# Shaping a minibinder against a Sigma 54 modulation protein

The target is the Sigma 54 modulation protein / S30EA ribosomal protein from an unclassified Candidatus Accumulibacter: MRMKIQIQIQVISLPRAAALRRHASAQIKAALLRFPDIVESVSVQLSDITGPDRGGVDKLCRTVIRFRHSALWLIEELGSDMHQVIDRAANRVQECVSRQASCRPT

The starting design is a 91-residue minibinder: MSYALDIVIRRDGSARVTVRAGGRTAIASVRSRSRDGSEREKLVRNAEIAVRAATAVLRALDPDLTEEELERLRERLRRAARRRVRRLLRQ

A model of the two together, with the target as the first chain:
């Protein structure tokens, strides 16, 4: 019996939200594929963090991973292109999940 | 409740905050690739981003934190972040 992972994706005030949601969902699902049993939930928030002092880095992907063994990881990826930001965030999620699966904290 | 807080800031635009409380561990890992400004300005901006991400982690870990408790924890993180930036600038 496969354990169900709760995946929630929010797009906050960005254009083409449905396309972004589909892309993020696909990337997150792929990142979780090999180790689905240790993750309770993944919450992704895609937004534009406004501010000229950011030097043109204004897209944020915030991912919260709740592991079933009580560890919580928040991964933030920032950049100028939201698709690239999502792709980098998903790679970091995959790396994080793989490490947790091989070295579970007690 | 007692919180153990650690912050690491790197020149490559990455930062990590580790929070431990009540047997739970939460980690905020941030990466930003801004190239604007001096080395000092880039490190200060990176530290600010990390402290903001840590606020989100603290709220996710303990949703019952008051605003006063949260501000005290953020100020601890800001002080730690400033020490890390000063250390990096000496290298």
């Amino acid at each position: 019996m496969r354990m169900k992972i709760q995946i929630q994706i929010q797009v906050i005030s960005l254009p083409r939200a449905a396309a972004l949601r589909r892309h993020a969902s696909a990337q997150i699902k792929a990142a979780l594929l090999r180790f689905p049993d240790i993750v309770e939930s993944v919450s992704v928030q895609l937004s534009d963090i406004t501010g000229p002092d950011r030097g043109g880095v204004d897209k944020l992907c915030r991912t919260v991973i709740r592991f079933r063994h009580s560890a919580l990881w928040l991964i933030e990826e920032l950049g100028s292109d939201m698709h690239q930001v999502i792709d980098r965030a998903a790679n970091r999620v995959q790396e994080c999940v793989s490490r947790q699966a091989s070295c579970r904290p007690t | 409740m007692s919180y153990a807080l650690d912050i690491v800031i790197r020149r490559d635009g990455s930062a990590r905050v580790t929070v431990r409380a009540g047997g739970r561990t939460a980690i905020a890992s941030v990466r930003s690739r801004s190239r604007d400004g001096s080395e000092r300005e880039k490190l200060v901006r990176n530290a600010e981003i990390a402290v903001r991400a840590a606020t989100a982690v603290l709220r996710a870990l303990d949703p019952d934190l008051t605003e006063e408790e949260l501000e005290r924890l953020r100020e601890r993180l800001r002080r730690a972040a400033r020490r890390r930036v000063r250390r990096l600038l000496r290298q």

The site centres on a target strand running through Leu72, Trp73, Leu74, Glu76 and Leu78. The binder's third strand pairs with it through backbone hydrogen bonds, while its first helix rests against Leu74 and Leu78. Every structure here is predicted, and every binding outcome is computed from those structures rather than measured.

Each variant makes one swap in the working design, the best design so far.

## The helix and the paired strand

The swap p.Leu61Met is predicted to be helpful. Neither side chain holds a steady target contact from this spot in the binder's first helix. Elsewhere, binder Asp36 gains a hydrogen bond to the backbone of target Gly55, so the benefit may be indirect. Met61 is carried forward.

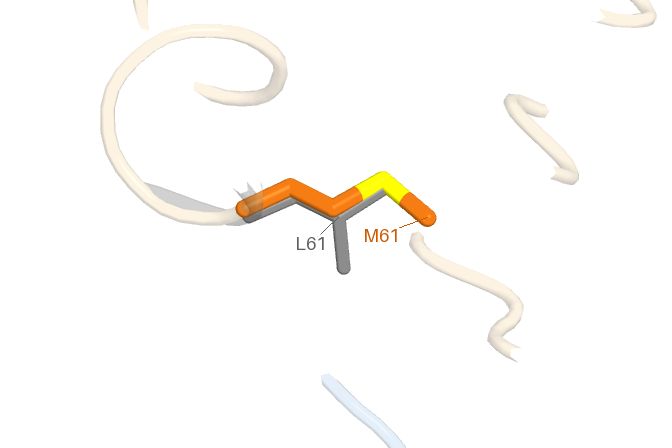
The p.Leu61Met swap, with the old side chain gray and the new one orange; target residues, blue in close-ups, are too distant to appear here. Each close-up shows one of several predicted models, with close polar atoms joined by dashes; some don't hold up in repeat predictions, and the text doesn't count them.

With p.Ala28Trp, the design is predicted to bind far worse. Ala28, on the third strand, tucks against target Leu74, whereas the tryptophan variant cannot be placed reliably on the target. There is probably no room for a double ring where a methyl group sat.

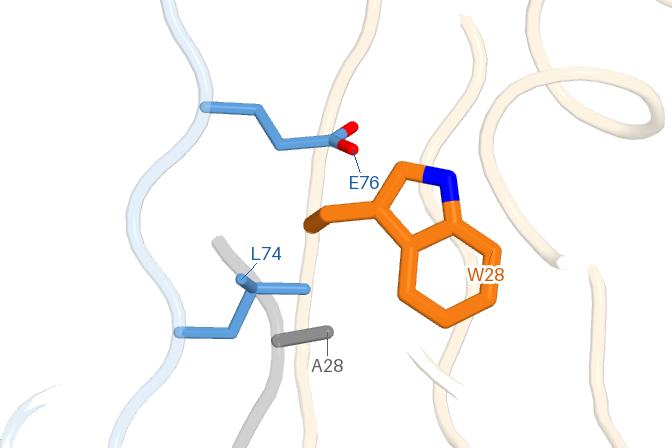
The p.Ala28Trp swap beside target Leu74 and Glu76.

Next door, p.Ile27Pro is predicted to be very harmful. Ile27 makes backbone hydrogen bonds with target Leu72 and Leu74 and leans on Trp73; with proline, no convincing complex emerges. Proline lacks a backbone amide hydrogen and fits strands poorly, so it likely breaks the pairing.

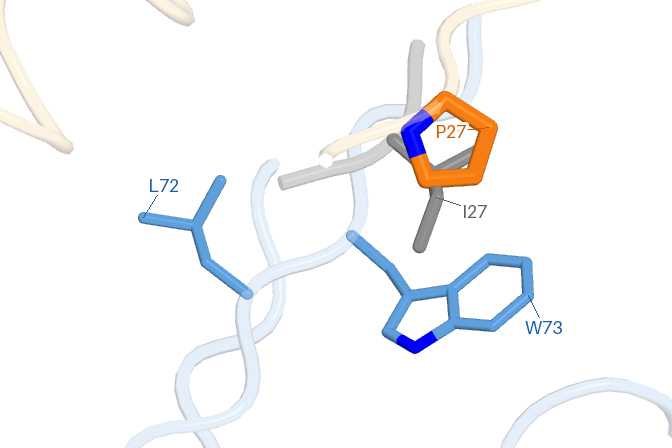
The p.Ile27Pro swap beside target Leu72 and Trp73.

## The loop and the patch around target Leu72

In the loop after the third strand, p.Ser34Asn is predicted to bind better. Ser34 only grazes target Arg54, while asparagine hydrogen-bonds to target Asp53 and rests on target Val57. Its longer reach may outweigh the loss of binder Asp36's bond to target Gly55. Asn34 joins the working design.

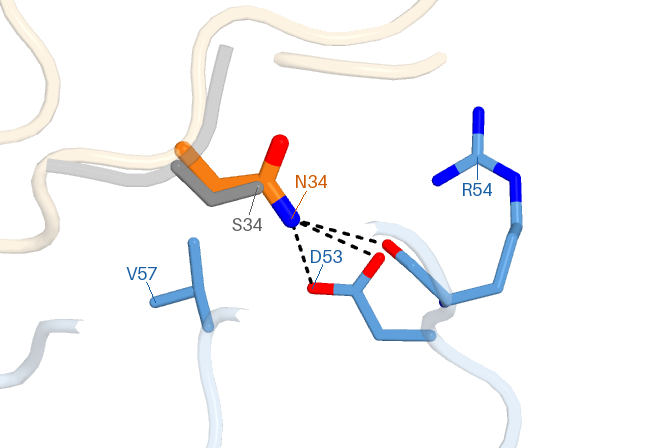
The p.Ser34Asn swap with target Asp53, Arg54 and Val57.

The strand swap p.Ile27Thr is predicted to be harmless, though it brings no gain. Threonine keeps the backbone bonds to target Leu72 and Leu74 and the contact with Trp73. Like isoleucine, it branches at the beta carbon, a shape that suits strands. Neutral swaps are not carried forward, so Ile27 stays.

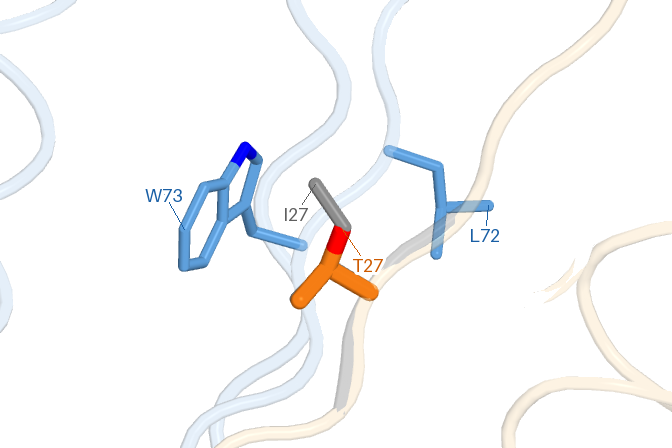
Target Leu72 and Trp73 around p.Ile27Thr.

On the binder's first helix, p.Val57Leu is predicted to be helpful. Valine touches target Leu74, and the longer leucine reaches both Leu74 and Leu72. Fuller cover of this hydrophobic patch plausibly explains the gain, even though binder Thr25 loses its backbone bond with Leu72. Leu57 is kept.

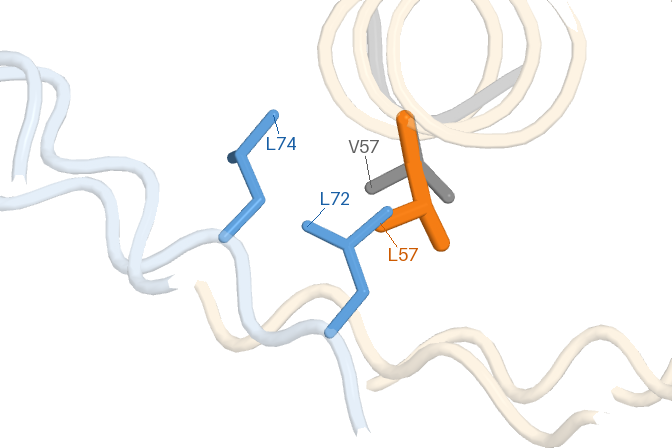
The p.Val57Leu swap with target Leu72 and Leu74.

The p.Ile27Leu variant is predicted to bind worse. Its backbone bonds and contact with target Trp73 persist, but binder Arg16 leaves Trp73 and binder Arg52 loses a salt bridge to target Glu76. Leucine branches farther from the backbone than isoleucine, which may subtly unsettle the strand and its surroundings.

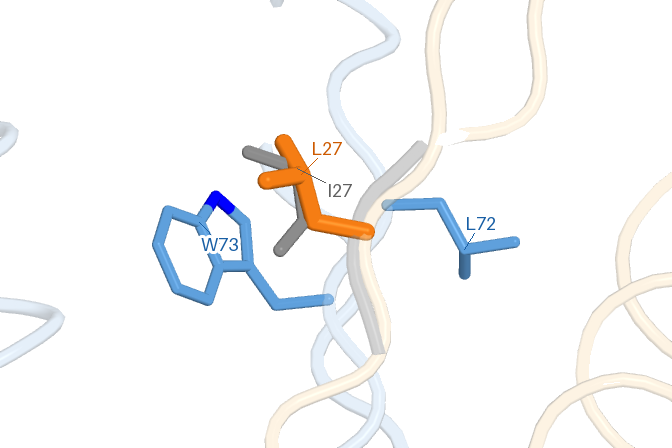
The p.Ile27Leu swap next to target Leu72 and Trp73.

## Charged side chains and the strand beside them

In the loop, p.Arg33Ala is predicted to bind about as well as the working design. Arg33 forms a salt bridge with target Glu77 and lies against Gly79 and Arg88; alanine retains only the backbone bond to target Leu78. Relief from repulsion by the positive Arg88 may offset the lost contacts.

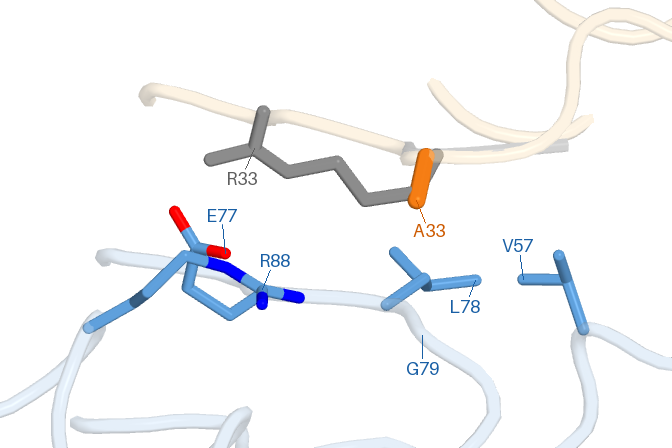
The p.Arg33Ala swap among target Glu77, Leu78, Gly79 and Arg88.

Back on the strand, p.Ile27Val is predicted to be harmless. Valine preserves the pairing with target Leu72 and Leu74 and still meets Trp73. Taken with threonine and leucine, this suggests that beta branching matters more here than size.

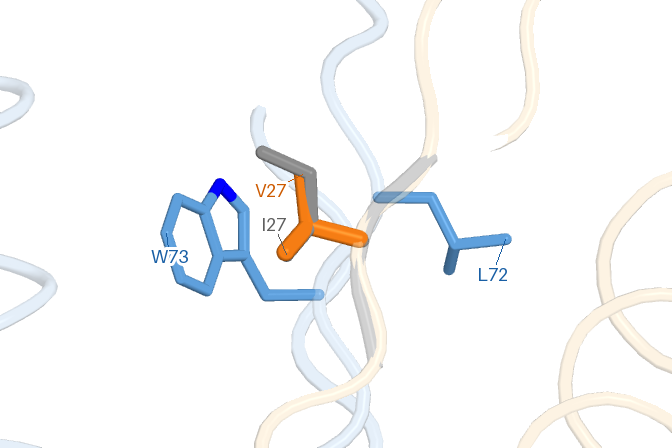
Target Leu72 and Trp73 alongside p.Ile27Val.

Reversing a helix charge with p.Arg52Glu is predicted to make little difference. Arg52 pairs with target Glu76 but also sits near the positive target Arg62, so attraction and repulsion may roughly cancel. Glutamate merely brushes Arg62, while binder Arg45 gains a hydrogen bond to the backbone of target Val57.

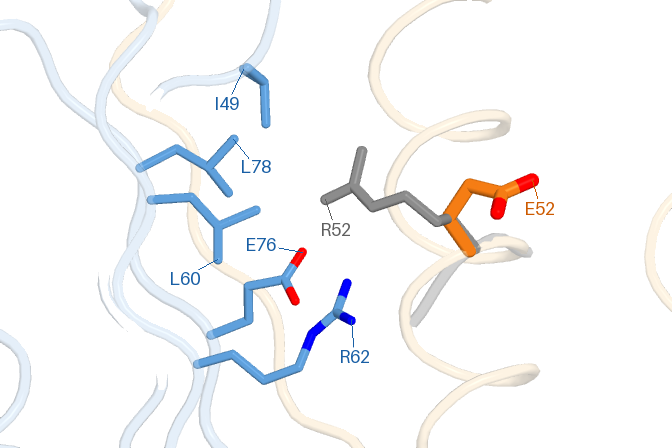
The p.Arg52Glu swap with target Ile49, Leu60, Arg62, Glu76 and Leu78.

The loop swap p.Arg33Ser is predicted to be harmless. Serine gives up arginine's contacts with target Glu77, Gly79 and Arg88, but keeps the backbone pairing with Leu78 and adds a side-chain hydrogen bond to that same backbone. The salt bridge again looks dispensable.

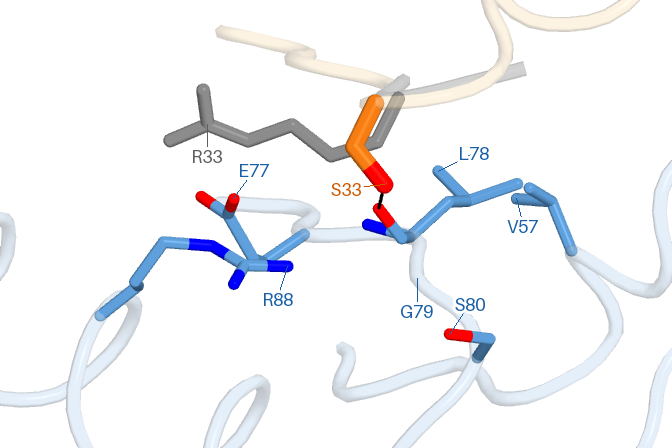
The p.Arg33Ser swap near target Glu77, Leu78, Gly79 and Arg88.

With p.Arg33Pro, predicted binding is essentially unchanged. Proline loses both the salt bridge and the backbone bond, and instead nestles against target Val57, Leu78 and Gly79. Binder Arg35 takes over from Asn34 in touching target Val57. This loop seems able to absorb a residue that position 27, within the strand, cannot.

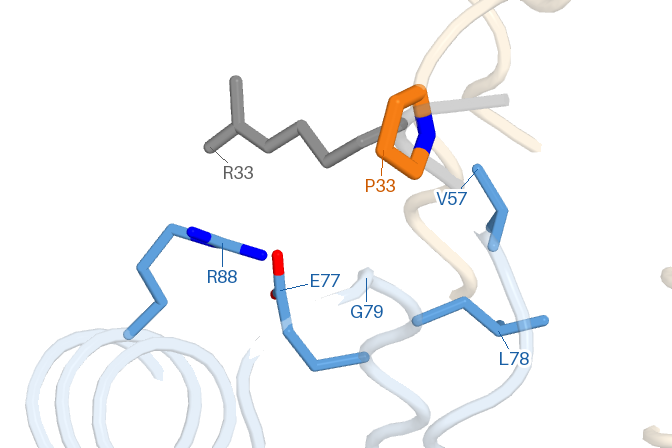
The p.Arg33Pro swap among target Val57, Glu77, Leu78, Gly79 and Arg88.

## The helix face and the strand pairing

The helix swap p.Leu57Glu is predicted to be severely harmful. Leucine covers target Leu72 and Leu74, and with glutamate the binder finds no dependable placement. The likely cause is the cost of burying a charge against hydrophobic side chains.

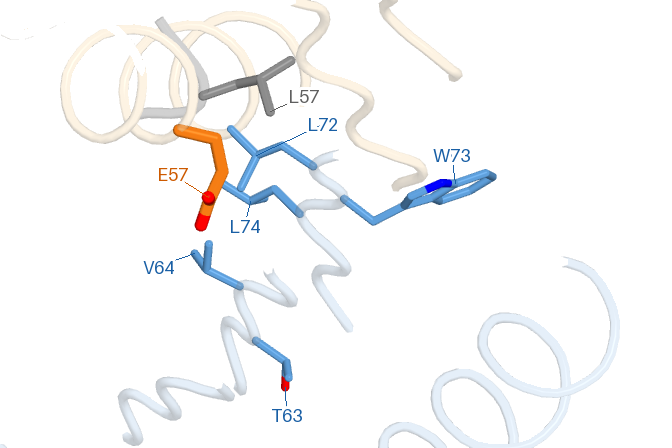
The p.Leu57Glu variant laid onto the earlier design's pose, with target Thr63, Val64, Leu72, Trp73 and Leu74.

Trimming a helix side chain with p.Arg52Ala is predicted to be harmless. Alanine drops the salt bridge to target Glu76 and scarcely reaches Arg62, and binder Arg33 loses its backbone bond with target Leu78. As with glutamate, removing a positive charge near Arg62 may compensate.

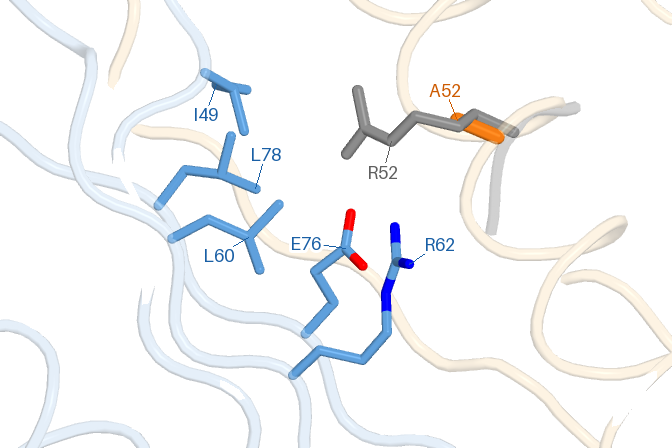
Target Ile49, Leu60, Arg62, Glu76 and Leu78 around p.Arg52Ala.

The p.Leu57Trp variant is predicted to bind much worse. Tryptophan still touches target Leu72 and Leu74, but the binder shifts. Its Arg16 leaves target Trp73, its Ala26 leaves Leu72, and its Ile27 loses the backbone bond to Leu72. The bulky ring appears to pry that end of the pairing apart.

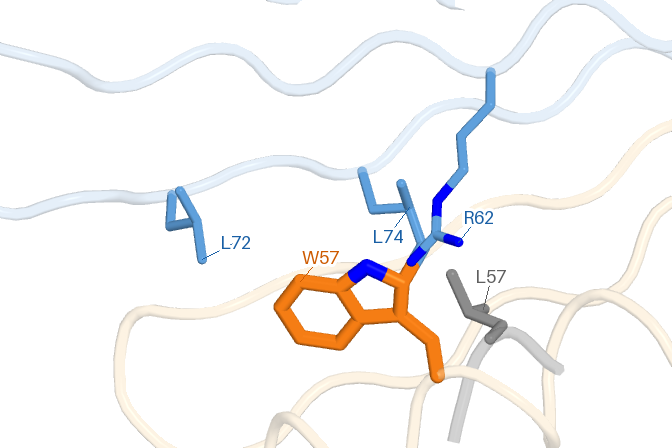
The p.Leu57Trp swap, with the old binder laid onto the new pose beside target Arg62, Leu72 and Leu74.

On the third strand, p.Arg31Lys is predicted to be neutral. Lysine keeps the backbone bonds to target Glu76 and Leu78 and still lies against Arg92, although the two positive charges are no longer as close. This position probably contributes mostly through its backbone.

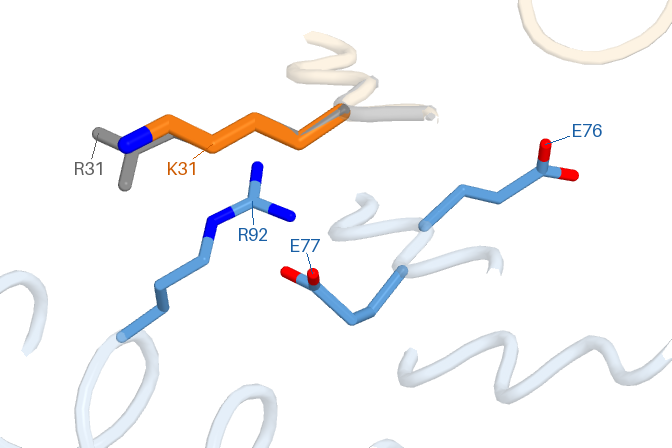
The p.Arg31Lys swap with target Glu76, Glu77 and Arg92.

With p.Leu57Ala, the design is predicted to bind about equally well. Alanine touches target Leu74 but no longer Leu72. Other binder residues seem to make up the difference: Ala60 settles on Leu72, while Thr25 regains its backbone bond there and meets target Ala71. Side-chain length alone therefore cannot explain the results at position 57.

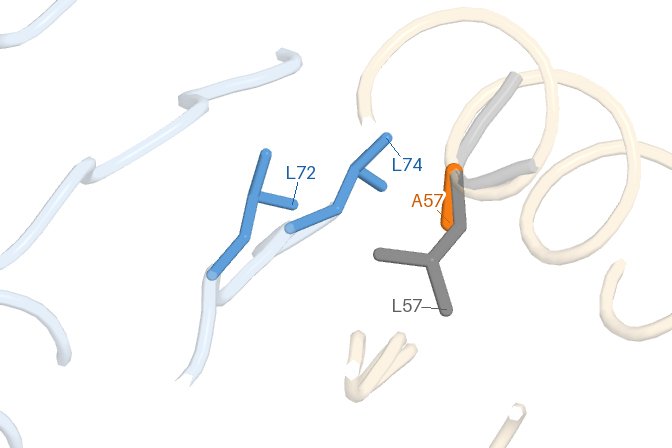
The p.Leu57Ala swap beside target Leu72 and Leu74.

Repeated with Leu57 now in the binder, p.Ile27Thr is again predicted to be harmless. Threonine matches isoleucine's backbone bonds to target Leu72 and Leu74 and its contact with Trp73, so a polar hydroxyl appears acceptable on a beta-branched side chain here.

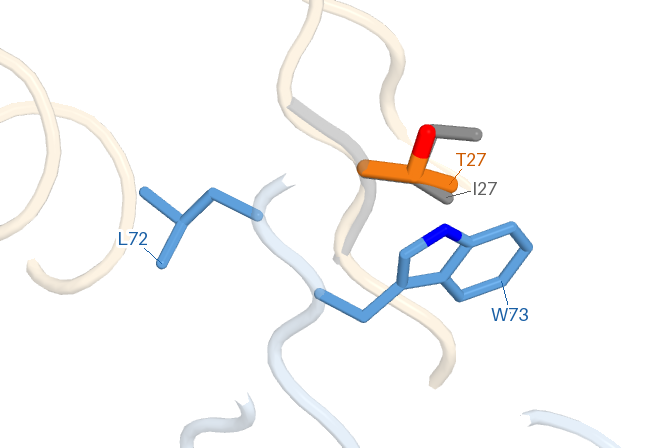
The p.Ile27Thr swap with target Leu72 and Trp73.

## The whole interface

The best design carries p.Leu61Met, p.Ser34Asn and p.Val57Leu, and is predicted to bind far better than the start: MSYALDIVIRRDGSARVTVRAGGRTAIASVRSRNRDGSEREKLVRNAEIAVRAATALLRAMDPDLTEEELERLRERLRRAARRRVRRLLRQ

In its modelled complex, binder Met61 joins Leu57 against target Leu72. Binder Asn34 still rests on target Val57, though its hydrogen bond to Asp53 is no longer present.

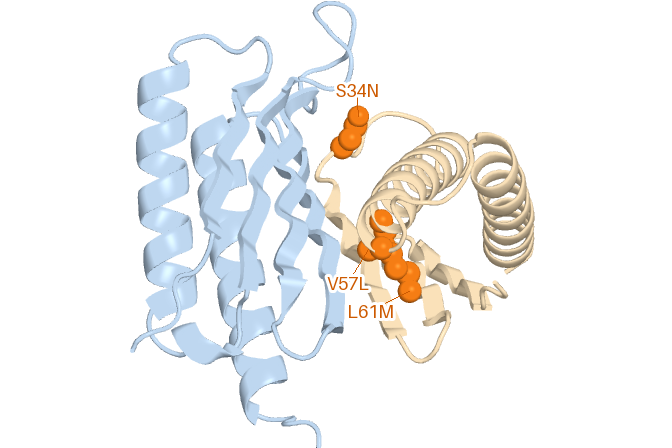
The final complex, with the target pale blue, the binder pale orange and the side chains that differ from the start as orange spheres.

For this target, the predictions favor a binder strand whose positions 27, 29 and 31 pair with the backbone from target Leu72 to Leu78. Binder position 27 does best with a beta-branched residue, whether isoleucine, valine or threonine; leucine is worse and proline far worse. At position 28, facing target Leu74, small alanine is strongly preferred to tryptophan.

On the binder's helix, they favor nonpolar cover for target Leu72 and Leu74, with leucine or alanine at 57 and methionine at 61. In its loop, asparagine is preferred to serine at 34. Binder positions 33 and 52 tolerate every replacement tried, perhaps because each arginine's salt bridge comes with a like charge nearby. The main things to avoid are proline within the paired strand, and a charge or bulky ring against the target's leucine patch.